The surface covered by the binder lay where several strands of a pyridoxamine 5'-phosphate oxidase family protein met a stretch of short helices and loops. It was largely hydrophobic, rich in alanine and leucine. The binder was a 64-residue minibinder that presented mainly its third helix to this site. All structures and shifts in binding described here were computed from predicted interfaces, and none was measured.

Target sequence: MMIELSKETVLETLDPAECRRLLSTAVVGRVGLVVGDLAYVLPVNYALAADLVVFRTAQGSAFDRLARDRALTFEIDHVDPGFHAGWSVMAIGWGIGLEDHIAPEALHALQLRPWGMGSIPGWVGIRIDELTGRRIIALPRGMP

Starting binder: MKTVEELAEELVKKVKENSGIELETDEEFEEAKELAVKIIEKEPDYDEYSWEIVASLAINQEKQ

A model of the two together, with the target as the first chain:
Amino acid sequence: MMIELSKETVLETLDPAECRRLLSTAVVGRVGLVVGDLAYVLPVNYALAADLVVFRTAQGSAFDRLARDRALTFEIDHVDPGFHAGWSVMAIGWGIGLEDHIAPEALHALQLRPWGMGSIPGWVGIRIDELTGRRIIALPRGMP
Amino acid sequence: MKTVEELAEELVKKVKENSGIELETDEEFEEAKELAVKIIEKEPDYDEYSWEIVASLAINQEKQ
């Protein structure tokens, strides 16, 4: 007798509400931007605020300048320890400087944890235009 | 006309809804409201969007 064995993954599309919930659970994500022909991906500590993904930059750095007034992508994910399942969420939006909305002293009092050495911080928000997400589930088949 | 307390309560509800911050107890909600009152009183000329940004960040920071 042959036991039929197969392995299958199921790809589930996440609705926007679940995407937003997952965005609220992480503290590090990746900002994507295109400069010329190259895509750059940089990790940032972030928080959600209103319709923004908010993160800090080194003010005046190349990243700080390039993340403003530009289309940006933002991504978070989780991979289960066995690498059998996980999820990802991607936001597409527009980078804005928060200094245009919030007094510098109020921003200074907020302490998002930066990745790296502090200089004078820049504050960037990605105003979210689109949220998409996927969940990958590896289904057990046949053999325990 | 809304009082600062009423504005702060509305602001905390928006923060909870839009940022996903969990305020599970009445105590947590009241603490968030106290922060919101301070924000509104310190920056009365901000629009509601600017208040929501600052409150979301401040409340999130306090829960860390």

Each trial altered the best design so far, the incumbent, and was compared with it. The first change, V54M, replaced a third-helix valine that rested against target I102. Predicted binding became much stronger, and the change was carried forward. Methionine kept the contact with I102 and also reached target L110, suggesting that its longer, flexible side chain bridged two hydrophobic residues that valine could not span.

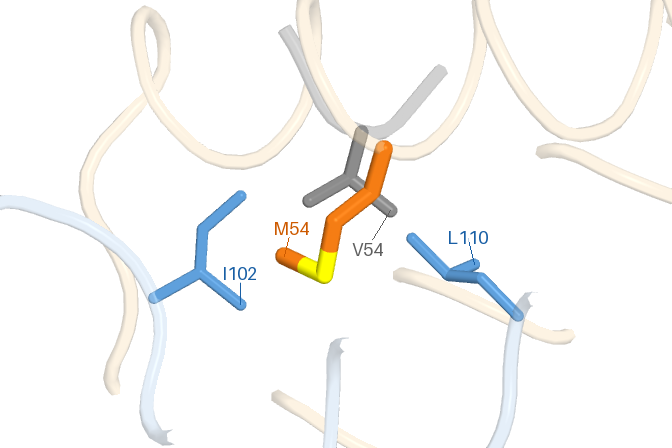
V54M, with the old side chain in gray, the new one in orange, and target I102 and L110 in blue. These views use one predicted model apiece and draw its polar contacts as dashes; the discussion ignores those that don't recur across predictions.

The second trial made E43F in the loop before the third helix, where glutamate only grazed target A106. This variant had stronger predicted binding and became the incumbent. Phenylalanine settled onto A106, as did binder Y46, while binder I39 met target L110. An aromatic ring probably suited this nonpolar patch better than a carboxylate, which is costly to remove from water.

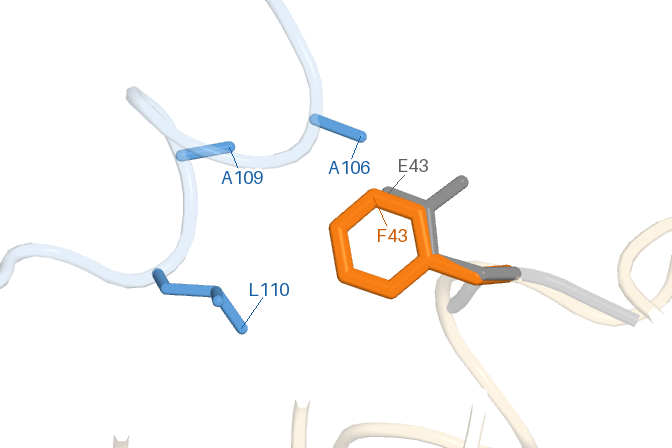
E43F beside target A106, A109 and L110.

G20K gave a side chain to a loop glycine that followed the first helix and lay just within reach of target S24. Predicted binding was much weaker, so glycine stayed. Lysine packed against S24, but binder Y46 and S50 lost their hydrogen bonds to the target backbone. Accommodating it may have disturbed the fit elsewhere.

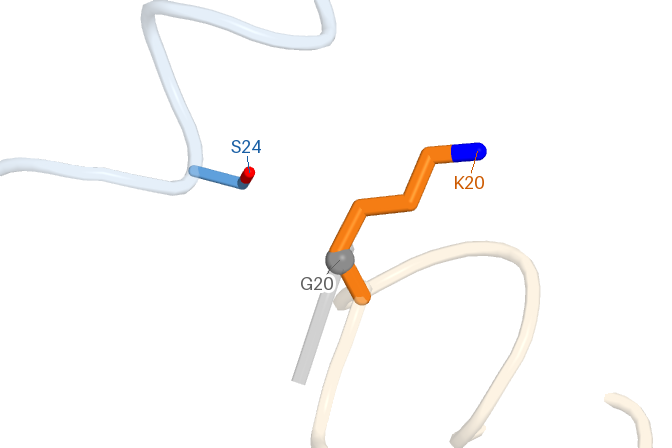
G20K beside target S24.

The same glycine, with its faint contact with target S24, was next changed by G20M. The result was weaker predicted binding, and the incumbent stood. Methionine lay against target R20 and R21, yet these added contacts brought no net benefit. Since both a charged and a nonpolar replacement fell short, the loop may have depended on glycine's small size or backbone freedom.

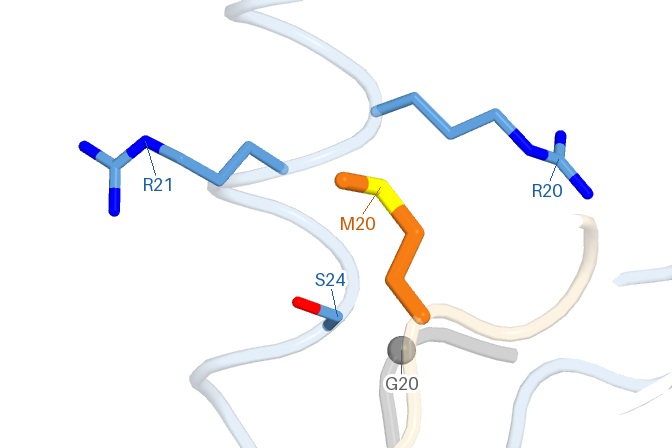
G20M with target R20, R21 and S24.

In the second helix, I39M replaced an isoleucine that leaned on target L110. The change was discarded, as predicted binding proved much weaker. Methionine found no lasting partner, and binder Y46, S50 and Q61 also lost interactions. The more rigid, branched isoleucine likely helped brace this side of the interface.

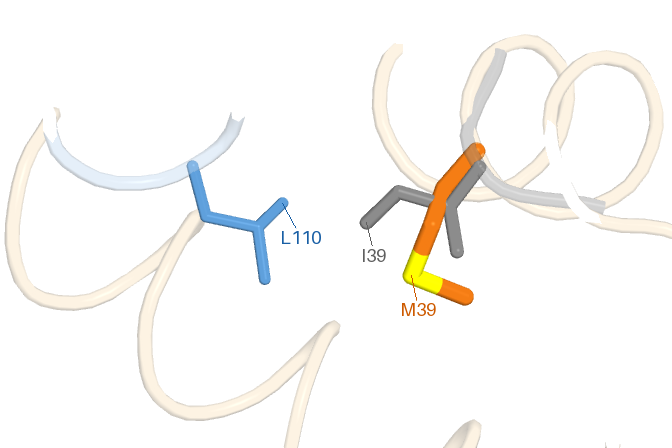
I39M beside target L110.

The sixth trial combined K42R, L57A and N60D. Binder K42 and N60 only brushed target A109 and A47, respectively, whereas L57 nestled among target V54, L112 and W123. Together the changes made predicted binding much weaker, and none was kept. The binder shifted, leaving its A57 against target A109 and its R42 and D60 without stable contacts. Loss of the leucine's hydrophobic bulk was a plausible cause, although it was not tested alone.

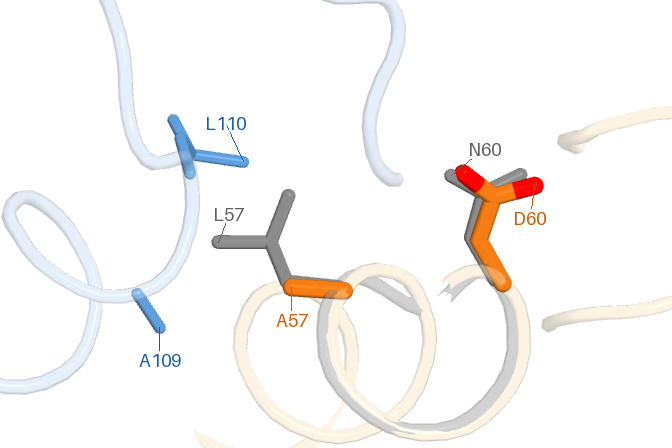
L57A and N60D near target A109 and L110, with the old binder laid onto the new pose.

M54V restored the original valine in place of the methionine touching target I102 and L110. Much weaker predicted binding followed, and methionine was retained. Valine reached only I102, and binder I39 also lost its hold on L110. This agreed with the first trial in suggesting that reach mattered here.

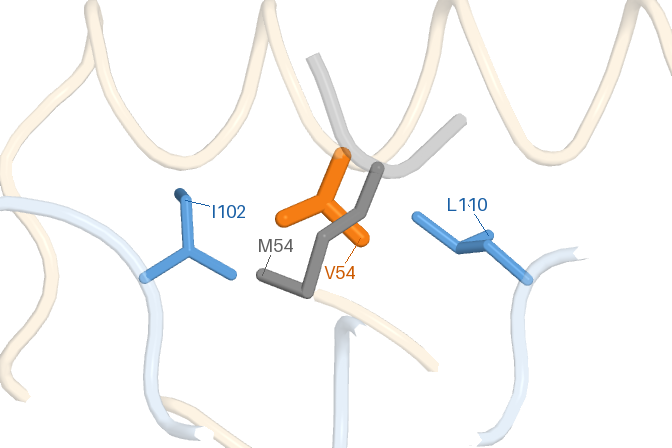
M54V with target I102 and L110.

N18F, L57I and Q64E came together in the eighth trial. Binder N18 touched target A50 and hydrogen-bonded through its backbone to target R20, L57 sat against target V54, L112 and W123, and Q64 skimmed target R113. Predicted binding was much weaker, and the set was dropped. The variant could not be placed reliably on the target, so contacts could not show which change was responsible.

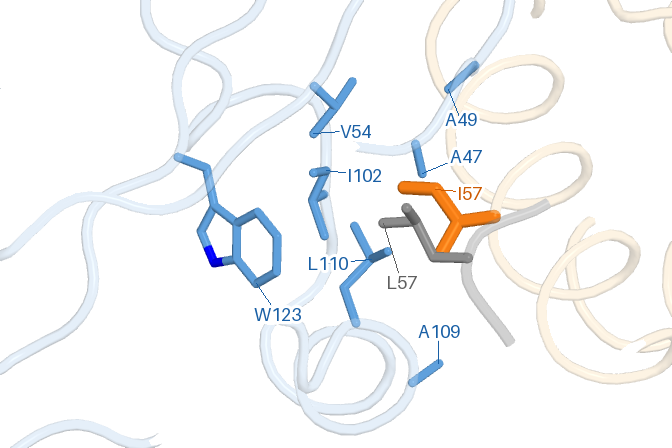
L57I among target residues including V54, I102, L110 and W123.

F43I exchanged the ring resting on target A106 for a branched aliphatic side chain. With predicted binding much weaker, the incumbent remained. Isoleucine made no persistent contact, and the packing that binder I39 and Y46 had gained in the second trial disappeared. Hydrophobicity alone was apparently insufficient without the ring's length or flat face.

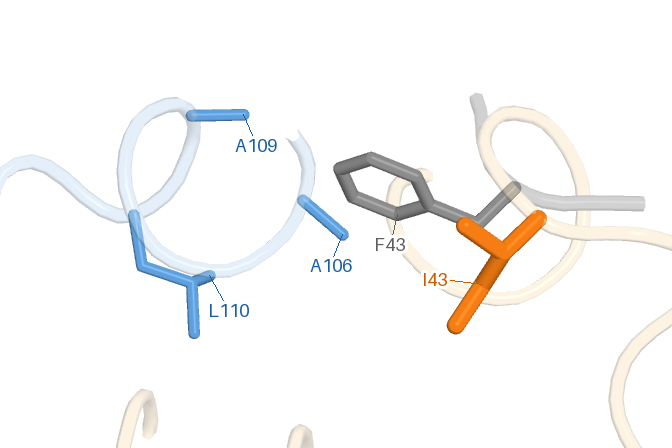
F43I beside target A106, A109 and L110.

The tenth trial introduced S19F, K42Y and Y49W. Binder S19 lay against target L48 and K42 grazed target A109, while Y49 contacted target A50, D51 and H101 and hydrogen-bonded to D51. The combination gave much weaker predicted binding and was set aside. No dependable pose emerged. Crowding by the larger rings or loss of the hydrogen bond may have contributed, but their effects could not be separated.

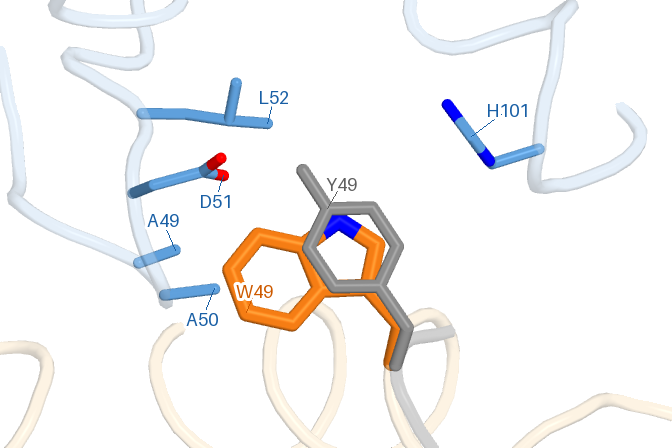
Y49W near target A50, D51 and H101, with the variant laid onto the earlier design's pose.

S50V, L57M and Q64L were tried next. Binder S50 hydrogen-bonded to the backbone of target H101, L57 contacted target V54, L112 and W123, and the terminal Q64 scarcely met target R113. Predicted binding grew stronger, and all three changes entered the incumbent. Valine packed against target I102, and methionine reached target L98 and L107 while keeping V54 and W123. The new leucine covered target Y46, A47, V54 and W123, its backbone hydrogen-bonding to R113. Nearby, binder K63 gained hydrogen bonds to the backbone of target S24 and Y46. Fuller burial of the hydrophobic strands probably helped, though no single change could be credited.

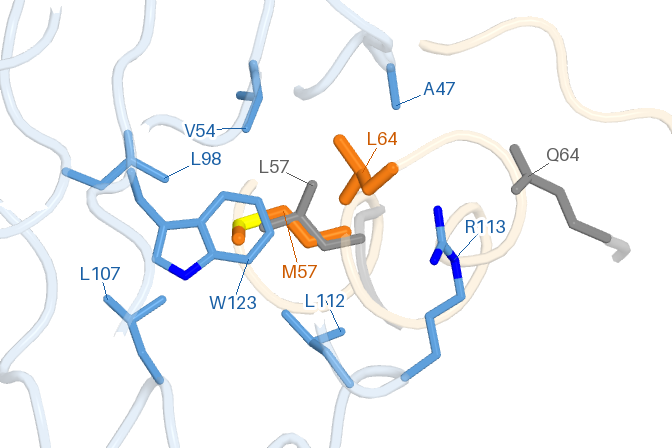
L57M and Q64L with target residues including A47, V54, L98, L107 and W123.

At the end of the first helix, S19N enlarged the serine that abutted target L48. The variant was weaker in predicted binding and was not adopted. Asparagine kept L48, added target A49 and hydrogen-bonded to the backbone of target A50, so the contacts did not explain the decline.

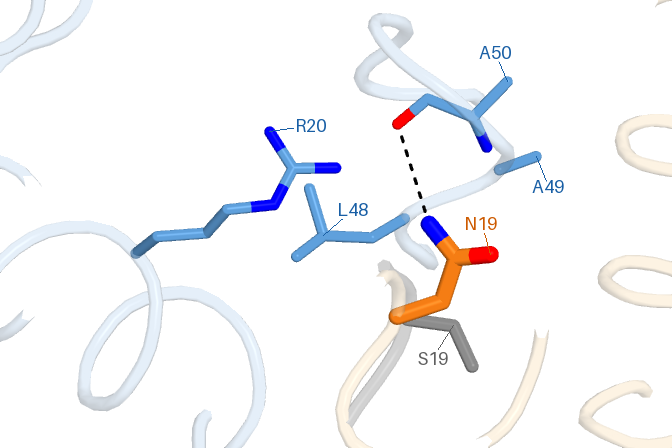
S19N with target R20, L48, A49 and A50.

The thirteenth trial joined S19D, M57L and E62Q. Binder S19 touched target L48, M57 lay among target V54, L98, L107 and W123, and E62 made only glancing contact with target R113. Predicted binding came out much weaker, leaving the incumbent in place. The binder's placement was too uncertain to interpret. A charge beside L48 or the shorter reach of leucine might have been to blame.

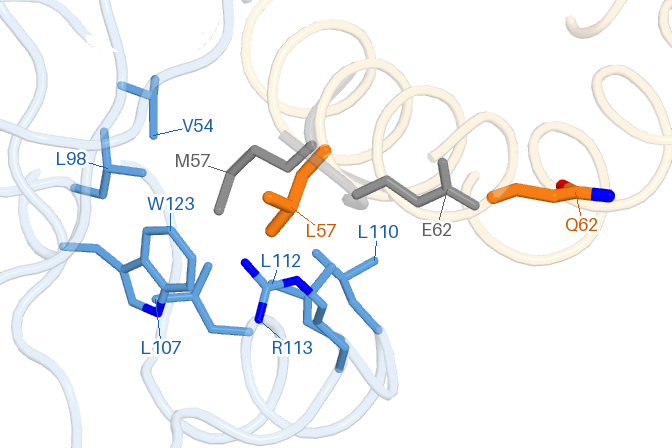
M57L and E62Q near target V54, L98, L107, R113 and W123, with the variant laid onto the earlier design's pose.

F43K, Y49H and V50H altered binder residues that contacted, in turn, target A106 and A109, target A50, D51 and H101, and target I102. The set was rejected for much weaker predicted binding. No trustworthy pose was obtained, perhaps because several hydrophobic contacts had been handed to more polar side chains at once.

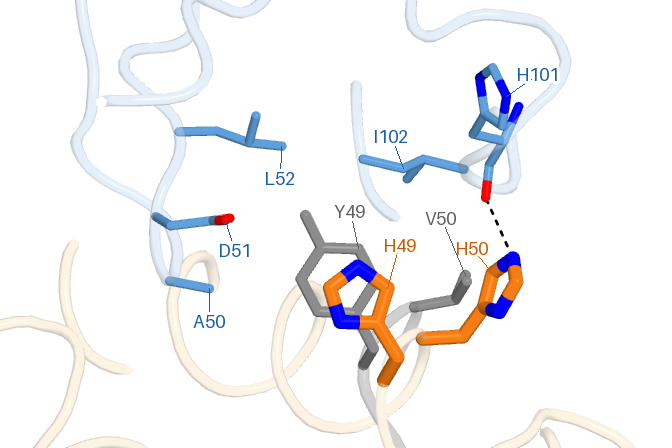
Y49H and V50H with target A50, D51, L52, H101 and I102.

V50A trimmed the valine lying against target I102. Predicted binding was essentially unchanged, and the incumbent kept valine. Alanine only brushed target H101 and I102, while contacts elsewhere were both gained and lost. The valine's packing therefore seemed dispensable, or readily compensated.

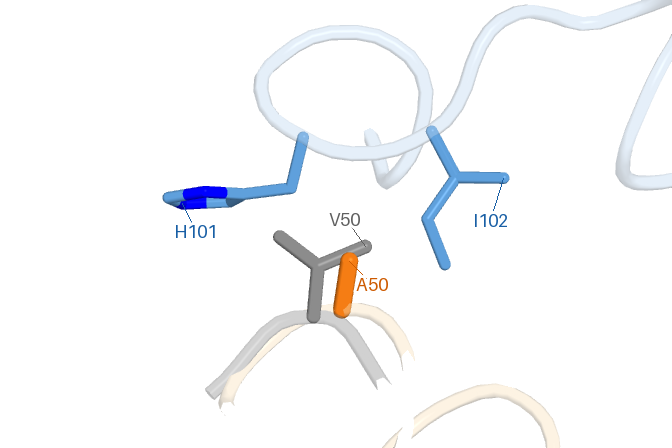
V50A beside target H101 and I102.

S19I put a branched hydrophobic residue where serine met target L48. It made predicted binding weaker, and serine stayed. Isoleucine touched both L48 and target A49, but the backbone hydrogen bond between binder K63 and target Y46 was lost, possibly because the added bulk nudged the binder.

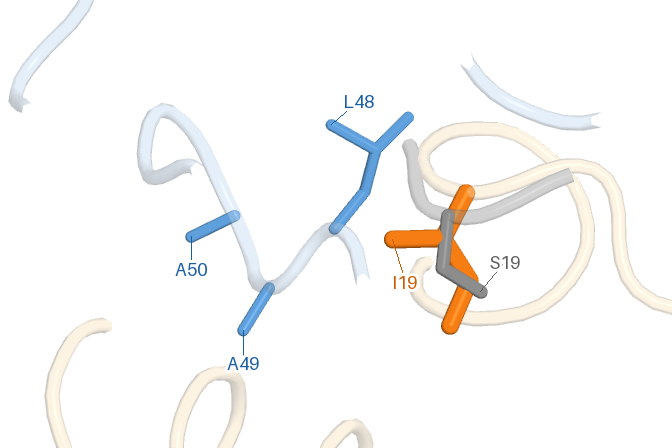
S19I with target L48, A49 and A50.

S19L replaced the same serine, still against target L48, with leucine. Predicted binding was again weaker, and the change was not kept. Leucine preserved that contact and hydrogen-bonded through its backbone to target S24. Every replacement tried here, polar or not, was larger than serine, which suggested a preference for a small residue.

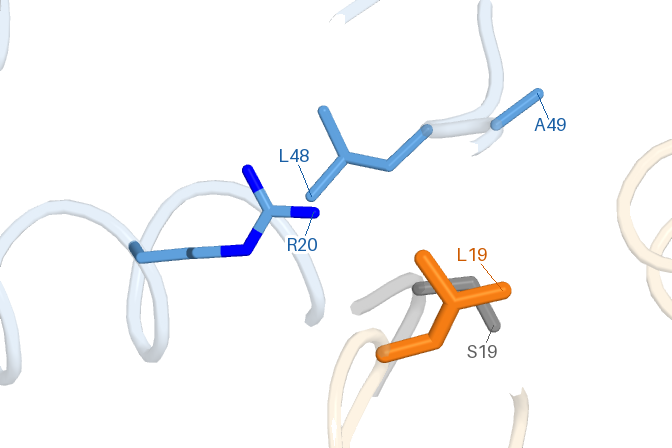
S19L with target R20, L48 and A49.

The best design overall came from the eleventh trial and carried E43F, S50V, V54M, L57M and Q64L. Its predicted binding was much stronger than that of the starting binder, and its interface was modelled with confidence.

Final binder: MKTVEELAEELVKKVKENSGIELETDEEFEEAKELAVKIIEKFPDYDEYVWEIMASMAINQEKL

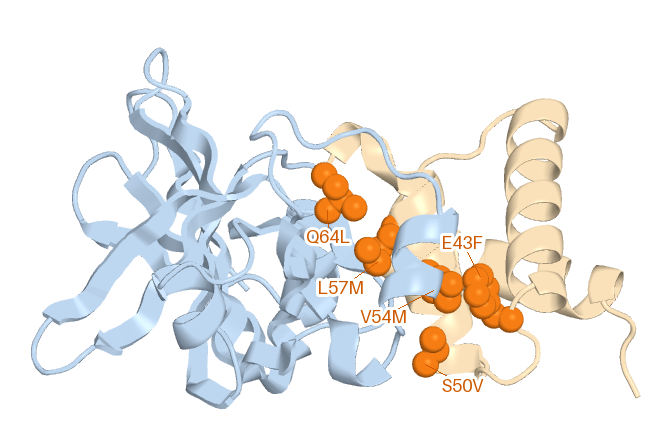
The final complex, with the target in pale blue, the binder in pale orange and side chains that differ from the start as orange spheres.

The predictions favored hydrophobic side chains of particular reach and shape against target I102, A106 and L110. The clearest cases were a long methionine at binder position 54, an aromatic ring at 43 and a branched isoleucine at 39. Binder M57 and L64 suited the patch around target V54 and W123, and binder Y49 supplied packing and a hydrogen bond at target D51, although these three positions were varied only in combinations. Binder position 50 accepted either valine or alanine. The predictions disfavored enlarging binder S19 or G20, even when that added contacts, as well as shortening the side chains at 43 and 54 or making several packing residues polar together.